Mutating a minibinder against PhnG

The target is the bacterial phosphonate metabolism protein PhnG.

Target sequence: MPALHTSDPHTEQHTERRRRWMGVLAKAAPDEVAAAWQRLAPKPAYELLRRPETGLVMVRGRTGGDGAPFNLGEMTVTRCSVRLEGGAVGHAWVAGRRADHAERAAVLDALMQDPARHAAVAPEIDRLEAAMATRRDRAAREAAATRVDFFTMVRGED

Starting binder sequence: MSFKEKFKKGMKKFAKKKGIKNLELEIEYDDKDTYFKITIKVSEDVDVQEIFDKILEVLNKHR

Backbone model:
């Protein structure tokens, strides 16, 4: 009888690699994902398992954990799930009310899981990741420059 | 384990790692349409953008 293993190192490596490209797709700019989508040839055949669905994420705080709640922020998110012809299933959760982005991200996730198509799509993921790193570096420099303004605003709220 | 339970577990692990003592999650889903709402209650003095980034990460990990 074949041995059954629930913590196969190969499975853990696959999960880790998938986490990378899903994070990239979730945070990539929609126009960059659209450009990656346009470069795919031929376009994959797929069906929607879950049509793009937009929802709200709210973060609320409480002073000392038991005070009156107050809104710290909100983020709109969109999710989509697809199945490729051939069976691979892709999922995406993306920031914003972005149906096309979520659908494209879900298809790209499925393609990255398909051994026959992974190599053709991986460069697109790399391109998106590089662009994301560039935006992250710019945001970090801008946040450092803005940090004084944040402290001033917090004090002024008193 | 359901999607809600996996998401809650992932966010609780994040909270423990970051020293966030009060993290409560409410998830509402409208059965009639495609709208959903996730409310996360935390202690004050958190980096909200960091929380949003982690939310997206955990959501994508468990779908």
């Amino acid at each position: 009888m074949p041995a059954l293993h629930t913590s196969d190192p190969h499975t853990e490596q696959h999960t880790e690699r998938r986490r990378r490209w899903m994070g990239v797709l979730a945070k990539a700019a929609p126009d960059e994902v659209a450009a990656a989508w346009q470069r795919l040839a031929p376009k994959p055949a797929y069906e929607l398992l879950r049509r793009p669905e937009t929802g709200l994420v709210m973060v609320r705080g409480r002073t000392g954990g038991d005070g009156a709640p107050f809104n710290l922020g909100e983020m709109t998110v969109t999710r989509c799930s697809v199945r490729l012809e051939g069976g691979a299933v892709g999922h995406a959760w993306v920031a914003g009310r972005r149906a096309d982005h979520a659908e494209r991200a879900a298809v790209l996730d499925a393609l990255m899981q398909d051994p026959a198509r992974h190599a053709a799509v991986a460069p697109e993921i790399d391109r998106l990741e590089a662009a994301m790193a560039t935006r992250r570096d710019r945001a970090a420099r801008e946040a450092a420059a803005t940090r004084v303004d944040f402290f001033t605003m917090v004090r002024g709220e008193d | 384990m359901s999607f809600k339970e996996k998401f809650k577990k992932g966010m609780k692990k994040f909270a423990k790692k970051k020293g966030i003592k009060n993290l409560e999650l409410e998830i509402e889903y409208d059965d009639k349409d495609t709208y959903f709402k996730i409310t996360i209650k935390v202690s004050e003095d958190v980096d909200v953008q960091e929380i949003f980034d982690k939310i997206l990460e955990v959501l994508n990990k468990h779908r």

All structures and outcomes here are computed predictions, and none has been tested by experiment.

Trial 1. The mutation Phe36→Tyr, in the binder's second strand, weakens predicted affinity for the target. Phe36 lies against target Thr54, Gly55, Val77, Arg79 and Trp93. Tyrosine keeps the backbone hydrogen bond to target Leu56, but its packing shrinks to Trp93. Elsewhere, binder Glu24 loses its salt bridge to target Arg62, and binder Lys41 comes near that like charge. The added hydroxyl may keep the ring from settling where it did. The starting design remains the baseline, the best design so far.

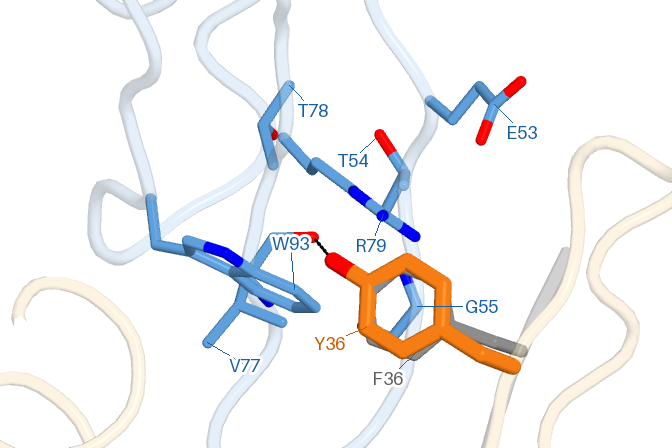
Phe36→Tyr near target Gly55, Val77, Arg79 and Trp93, with the old side chain in gray, the new one in orange and target residues in blue. Here and below, any dashes link polar atoms that lie close in one sampled model; the text counts only contacts that most of the models share.

Trial 2. According to the prediction, the Thr34→Ser variant binds about as well as the baseline. This binder loop residue rests on target Glu53 with or without its methyl group, and serine adds a hydrogen bond to target Arg51. An exposed hydrogen bond competes with water, which may be why it brings no clear gain. Thr34 stays.

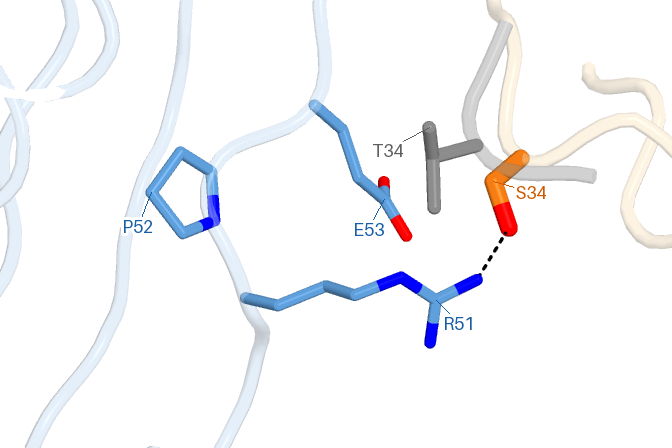
Thr34→Ser beside target Arg51, Pro52 and Glu53.

Trial 3. Relative to the baseline, Ile51→Pro makes the modelled interaction far weaker. Ile51 sits in the binder's second helix and contacts target Val59, whereas the proline variant cannot be placed reliably on the target. Proline lacks the amide hydrogen that a helix needs, so it probably distorts the helix as well as removing a hydrophobic contact. The mutation is discarded.

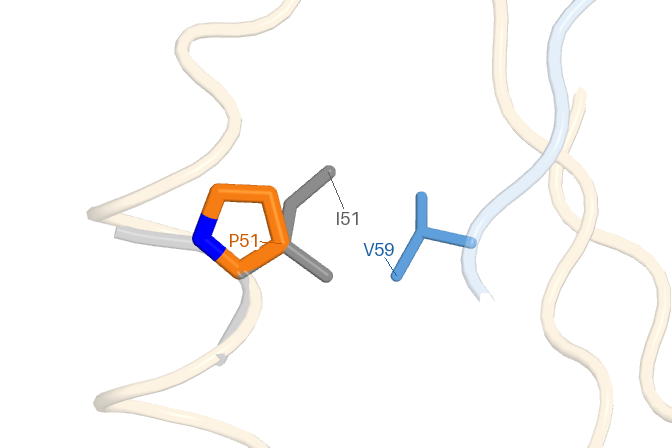
Ile51→Pro next to target Val59.

Trial 4. For the Glu44→Ser variant, predicted binding is on par with the baseline. In the loop after the binder's second strand, glutamate touches target Thr63 and Phe70, while the shorter serine reaches only Phe70. Neither the charge nor the Thr63 contact seems to matter much. The baseline is unchanged.

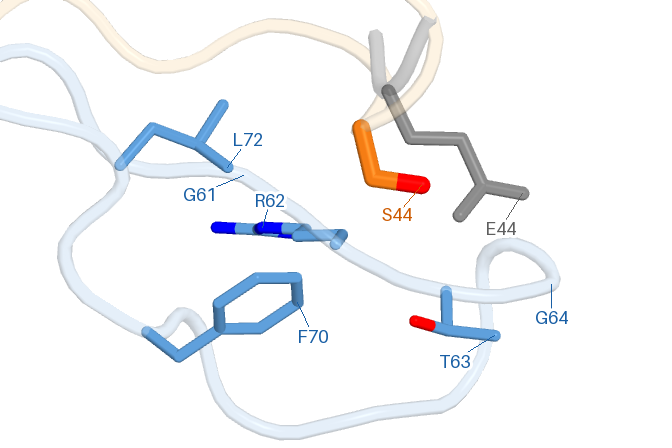
Glu44→Ser near target Arg62, Thr63 and Phe70.

Trial 5. Leu59→Gln is predicted to disfavor complex formation. Leu59, late in the binder's second helix, leans on target Trp93. Glutamine keeps that contact, hydrogen-bonds to the tryptophan and reaches target His91. However, binder Asn60 loses its packing and backbone-directed hydrogen bond with Trp93, and like charges approach: binder Asp33 to target Glu53, and binder Arg63 to target Arg18. A polar amide here may unsettle the end of the helix. Leucine is retained.

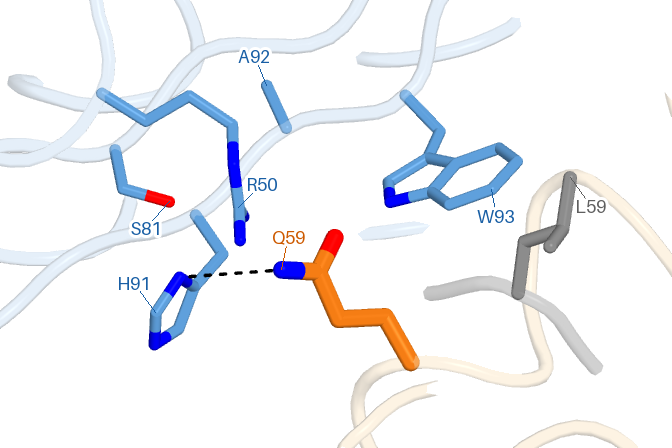
Leu59→Gln near target His91, Ala92 and Trp93.

Trial 6. Together, Ser43→Pro and Phe52→Leu leave predicted affinity about as it is. Binder loop position 43 only grazes target Arg62 and Leu72 in either form. Phe52, in the second helix, covers target Val57, Val59, Gly73, Glu74 and Met75, and leucine gives up Val57 and Gly73. Binder Leu56 picks up target Ala26, while binder Lys41 nears the like charge of target Arg62. A smaller hydrophobic residue appears tolerable at 52, but neither mutation is kept.

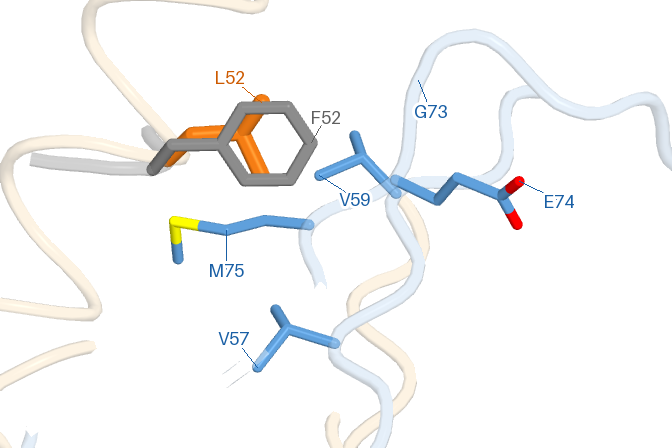
Phe52→Leu facing target Val57, Val59, Gly73, Glu74 and Met75.

Trial 7. The variant with Phe36→Leu, Phe52→Met, Asp53→Thr and Leu59→Ile is predicted to bind far worse than the baseline. No trustworthy bound arrangement emerges, so there are no new contacts to compare. Binder Asp53 only brushes target Lys27, but the other mutations reshape side chains that meet the target's hydrophobic face. Threonine and isoleucine also branch close to the backbone, which suits a helix poorly. Blame cannot be assigned to any one mutation, and all are dropped.

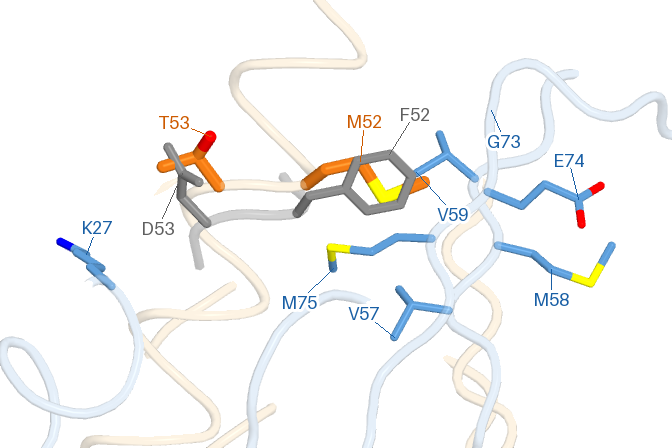
Phe52→Met and Asp53→Thr with target Lys27, Val57, Val59 and Met75.

Trial 8. Compared with the baseline, Phe36→Lys with Phe52→Leu makes the predicted interaction weaker. Lysine preserves the backbone hydrogen bond to target Leu56 but none of the ring's packing, and Leu52 again misses target Val57 and Gly73. Since Leu52 was tolerated in trial 6, suspicion falls on Lys36 or on thinning both contact areas at once. The baseline stands.

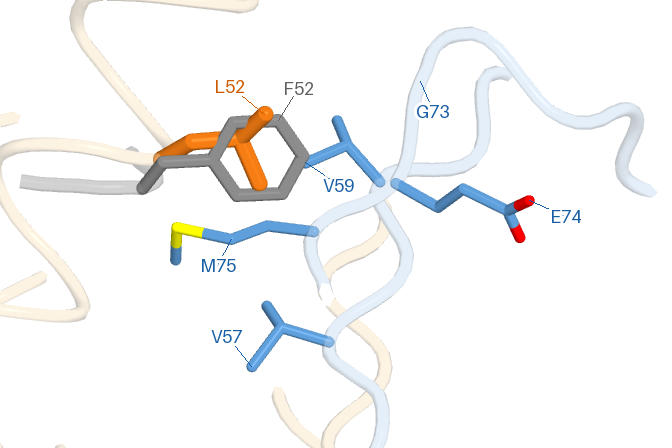
Phe52→Leu, from the pair of mutations, over target Val57, Val59 and Met75.

Trial 9. With Tyr29→Ile and Thr34→Val, computed binding is weaker than that of the baseline. Tyr29, in the binder's first strand, hydrogen-bonds to target Arg79, which isoleucine scarcely reaches. Val34 still rests on target Glu53, but binder Tyr35 loses target Gly55 and binder Lys37 loses target Met58. Both mutations remove a hydroxyl beside charged target residues, a plausible cost that cannot be divided between them. Neither is adopted.

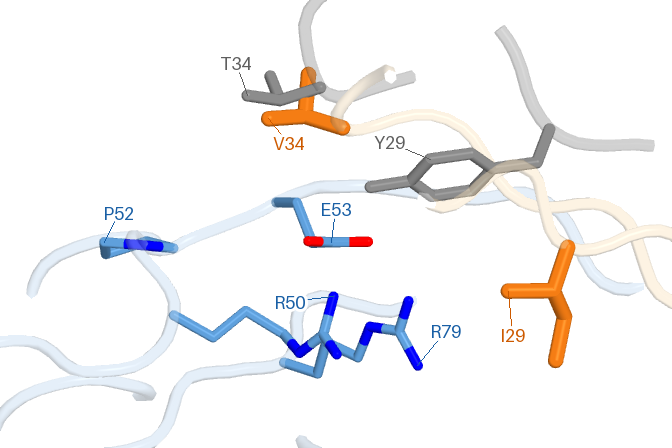
Tyr29→Ile and Thr34→Val near target Arg50, Glu53 and Arg79.

Trial 10. Leu59→Phe with Lys61→Val likely disfavors complex formation in the prediction. The ring at 59 extends from target Trp93 to Val57 and Val77. Val61, in the same helix, still touches target Arg19 and removes the like-charge pairing with it. Both changes look helpful locally, so their contacts do not explain the result, although the salt bridge from binder Glu24 to target Arg62 is lost. The pair is set aside.

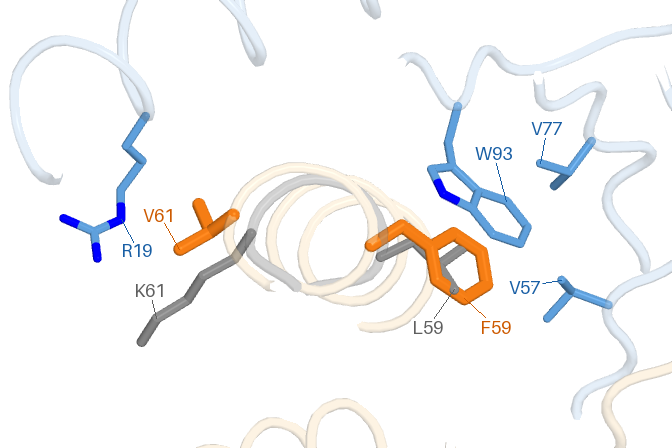
Leu59→Phe and Lys61→Val with target Arg19, Val57, Val77 and Trp93.

Trial 11. Ile55→Phe lowers predicted affinity. From the binder's second helix, isoleucine contacts target Val57, and phenylalanine adds target Met75. The surroundings shift: binder Leu56 trades target Val94 for Val77, binder Ile40 meets target Val59, and binder Glu24 loses its bridge to target Arg62. The ring may be too bulky for this spot, making contacts at its neighbors' expense. Ile55 remains.

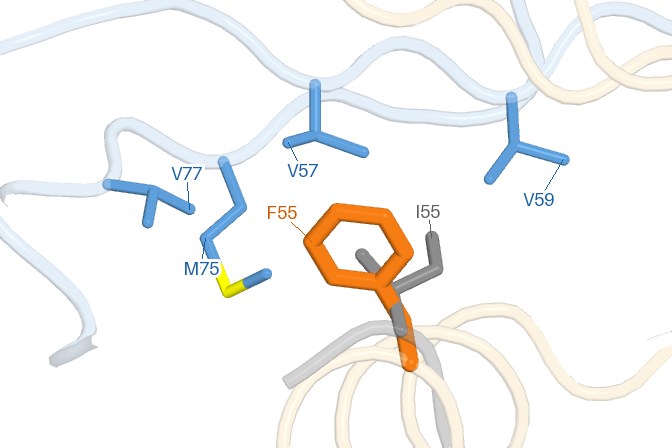
Ile55→Phe among target Val57, Val59, Met75 and Val77.

Trial 12. According to the prediction, the Lys41→Thr variant binds better than the baseline. Lys41, in the binder's second strand, makes little contact with target Arg60. Threonine hydrogen-bonds to it and nestles against both Arg60 and Arg62, while binder Glu26 gains a salt bridge to Arg60. Removing a positive charge beside these arginines, with a residue well suited to strands, probably outweighs the loss of binder Tyr35's contact with target Gly55 and binder Lys37's with target Met58. This variant becomes the baseline.

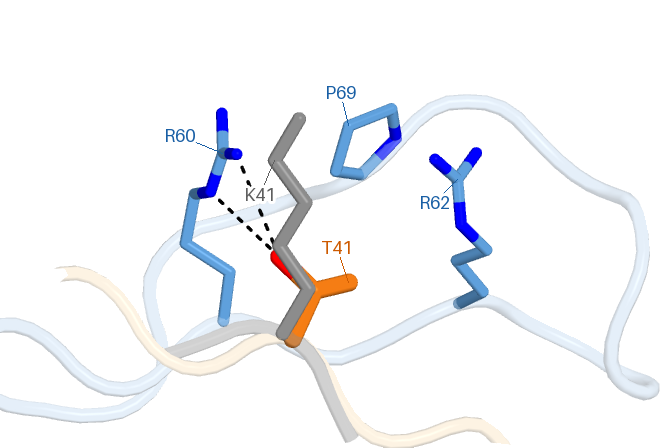
Lys41→Thr beside target Arg60 and Arg62.

Trial 13. Relative to the new baseline, combining Met1→Glu, Phe36→Arg, Ile55→Val and Arg63→Gln makes the predicted interaction stronger. Binder position 1 has no lasting target contact in either form. Arg36 keeps only the backbone hydrogen bond to target Leu56, but binder Tyr35 now lies against target Gly55 and Trp93, and binder Thr34 hydrogen-bonds to target Arg50. Val55 still meets target Val57, though binder Ile38 no longer does. At the binder's C-terminus, Gln63 touches target His91 and Trp93, without the arginine's like charge near target Arg18. Charge relief and loop repacking may both help, but no mutation can be credited alone. All are carried forward.

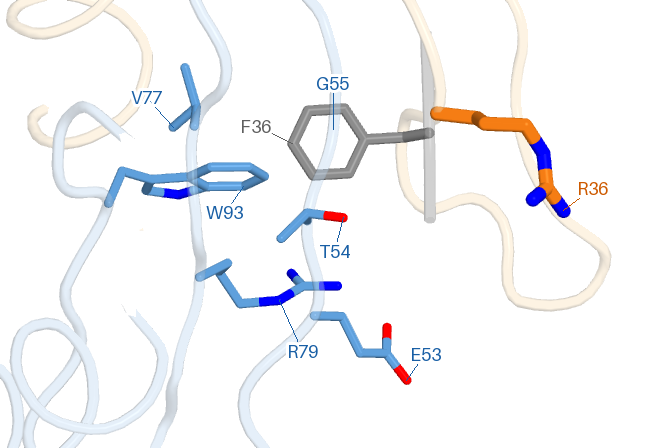
Phe36→Arg near target Gly55, Val77, Arg79 and Trp93.

Trial 14. For Phe52→Leu with Lys61→Pro, modelled binding is weaker than that of the baseline. Leu52 loses only target Gly73, and binder Leu56 gains target Ala26 and Trp93. Pro61 escapes the like charge of target Arg19 but also stops packing there, and hardly touches target Met22. Proline disturbing the end of the helix is a plausible cause, though it is not tested alone. Both mutations are discarded.

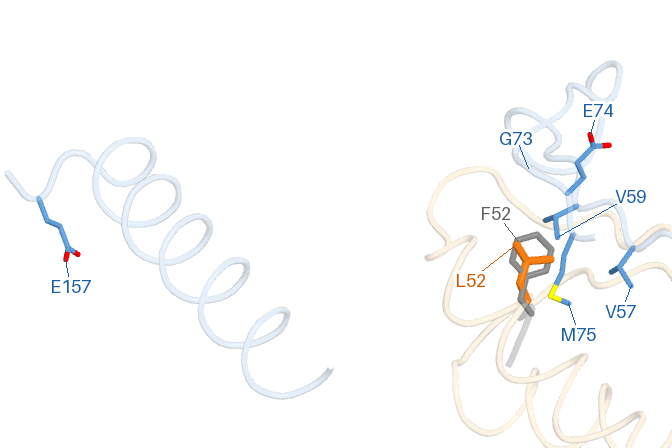
Phe52→Leu, from this pair, near target Val57, Val59, Gly73 and Met75.

Trial 15. The set Thr34→Ser, Arg36→Lys, Phe52→Leu and Leu59→Met is predicted to leave complex formation essentially unaffected. Ser34 hydrogen-bonds to target Glu53 in place of Arg50, Lys36 keeps the backbone pairing, and Leu52 again loses target Gly73. Met59 holds target Trp93, adding a backbone hydrogen bond to it and a contact with target Val77. Binder Leu56 exchanges target Met75 for Trp93, and binder Gln63 reaches target Met22. Each replacement preserves the general chemistry of its position, which may explain the tie. The baseline is kept.

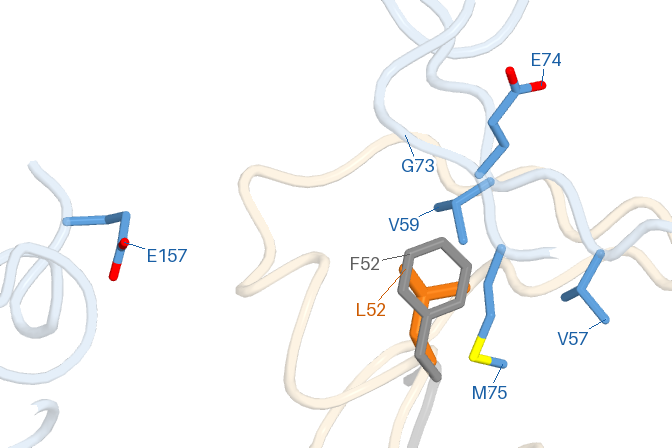
Phe52→Leu, from this set, against target Val57, Val59, Glu74 and Met75.

Trial 16. Together, Glu24→Ile, Glu26→Lys, Thr34→Val and Leu59→Phe weaken predicted affinity. The glutamates in the binder's first strand form salt bridges, Glu24 to target Arg62 and Glu26 to target Arg60, and neither replacement holds a stable contact. Val34 swaps the hydrogen bond to target Arg50 for packing on Arg79, and Phe59 again spreads to target Val57 and Val77. Lost charge pairing is a reasonable explanation, but Val34 and Phe59 have also appeared in earlier losses. None is kept.

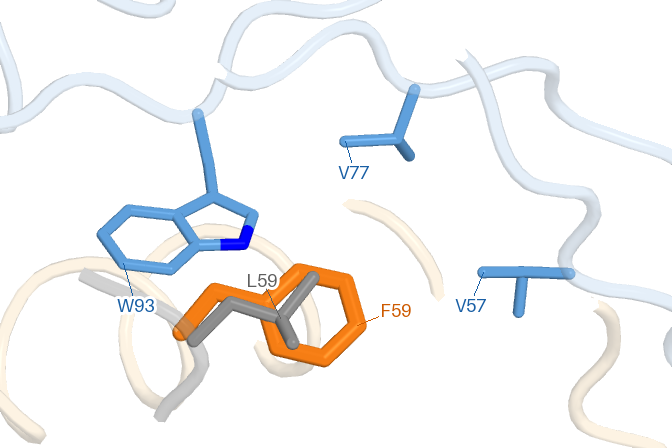
Leu59→Phe, from this set, near target Val57, Val77 and Trp93.

Trial 17. The variant with Lys32→Asn and Ile40→Tyr is predicted to bind far worse than the baseline. Binder loop residue 32 goes from skimming target Arg50 to no consistent contact. Tyr40, in the second strand, retains the backbone hydrogen bonds to target Met58 and Arg60, and binder Leu56 moves from target Val77 to Trp93. These small shifts do not account for so large a drop. One possibility is that tyrosine crowds the space between the binder's strand and helix. The baseline is unchanged.

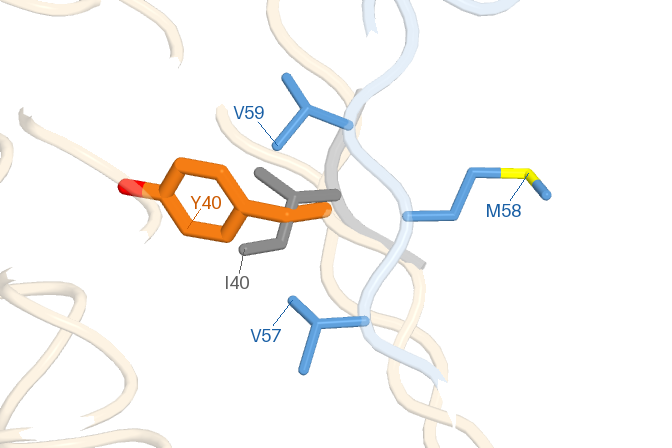
Ile40→Tyr beside target Val57, Met58 and Val59.

Trial 18. Relative to the baseline, Lys32→Glu with Tyr35→Val makes the predicted interaction stronger. Both lie in the loop between the binder's strands. Glu32 removes a positive charge near target Arg50 but sits close to the like charge of target Glu53. Val35 keeps target Trp93 and lets go of Gly55. Binder Leu56 shifts from target Val77 to Trp93, and binder Gln63 gains target Met22. The contacts give no clear reason for the gain, though a less positive loop may suit this arginine-rich surface. Both mutations are kept.

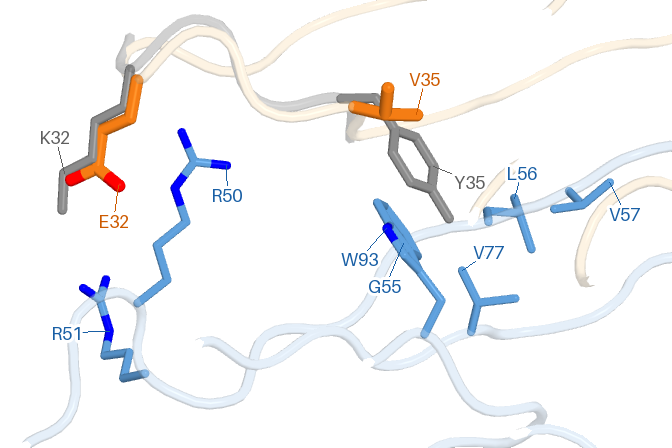
Lys32→Glu and Tyr35→Val near target Arg50, Arg51, Gly55 and Trp93.

The variant from trial 18 is the best overall. It carries Met1→Glu, Lys32→Glu, Tyr35→Val, Phe36→Arg, Lys41→Thr, Ile55→Val and Arg63→Gln, and is predicted to bind far better than the starting design, with a confidently modelled interface.

Final binder sequence: ESFKEKFKKGMKKFAKKKGIKNLELEIEYDDEDTVRKITITVSEDVDVQEIFDKVLEVLNKHQ

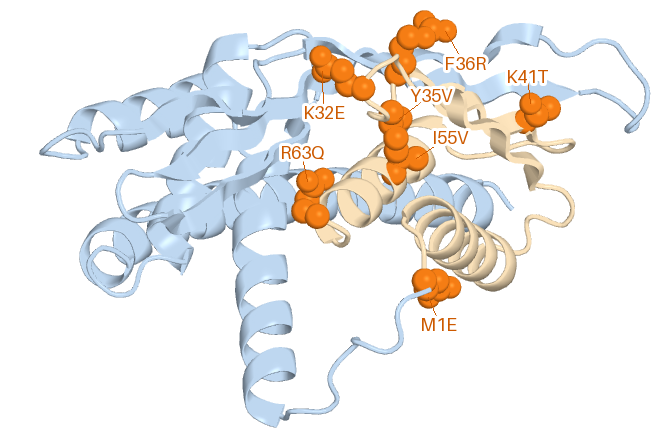
The final complex, with the target in pale blue, the binder in pale orange and side chains that differ from the start as orange spheres.

The predictions favor a binder that pairs a strand with the target's, using backbone hydrogen bonds from positions 36, 38, 40 and 42 to target Leu56, Met58, Arg60 and Arg62. The side chain at 36 depends on context: tyrosine does worse than phenylalanine, yet arginine serves in the best design. Position 40 is best left as isoleucine.

Beside the strand, the predictions favor hydrophobic helix residues at binder positions 48, 51, 52, 55, 56 and 59, covering target Val57, Val59, Leu72, Met75, Trp93 and Val94. Phenylalanine at 52, a compact aliphatic residue at 55 and leucine at 59 fit well, with Asn60 hydrogen-bonding to the backbone of target Trp93.

Near the target's arginines, neutral or acidic binder residues generally fare well. Thr41 is the only gain isolated as a single mutation, while Glu24 pairs with target Arg62, Thr34 hydrogen-bonds to target Arg50, and Gln63 and Glu32 belong to improved combinations. The predictions argue against proline in the second helix, glutamine at 59 and stripping the glutamates from the first strand. They also discourage new aromatic rings at 40, 55 and 59, even where these add contacts, although only the one at 55 is tried alone.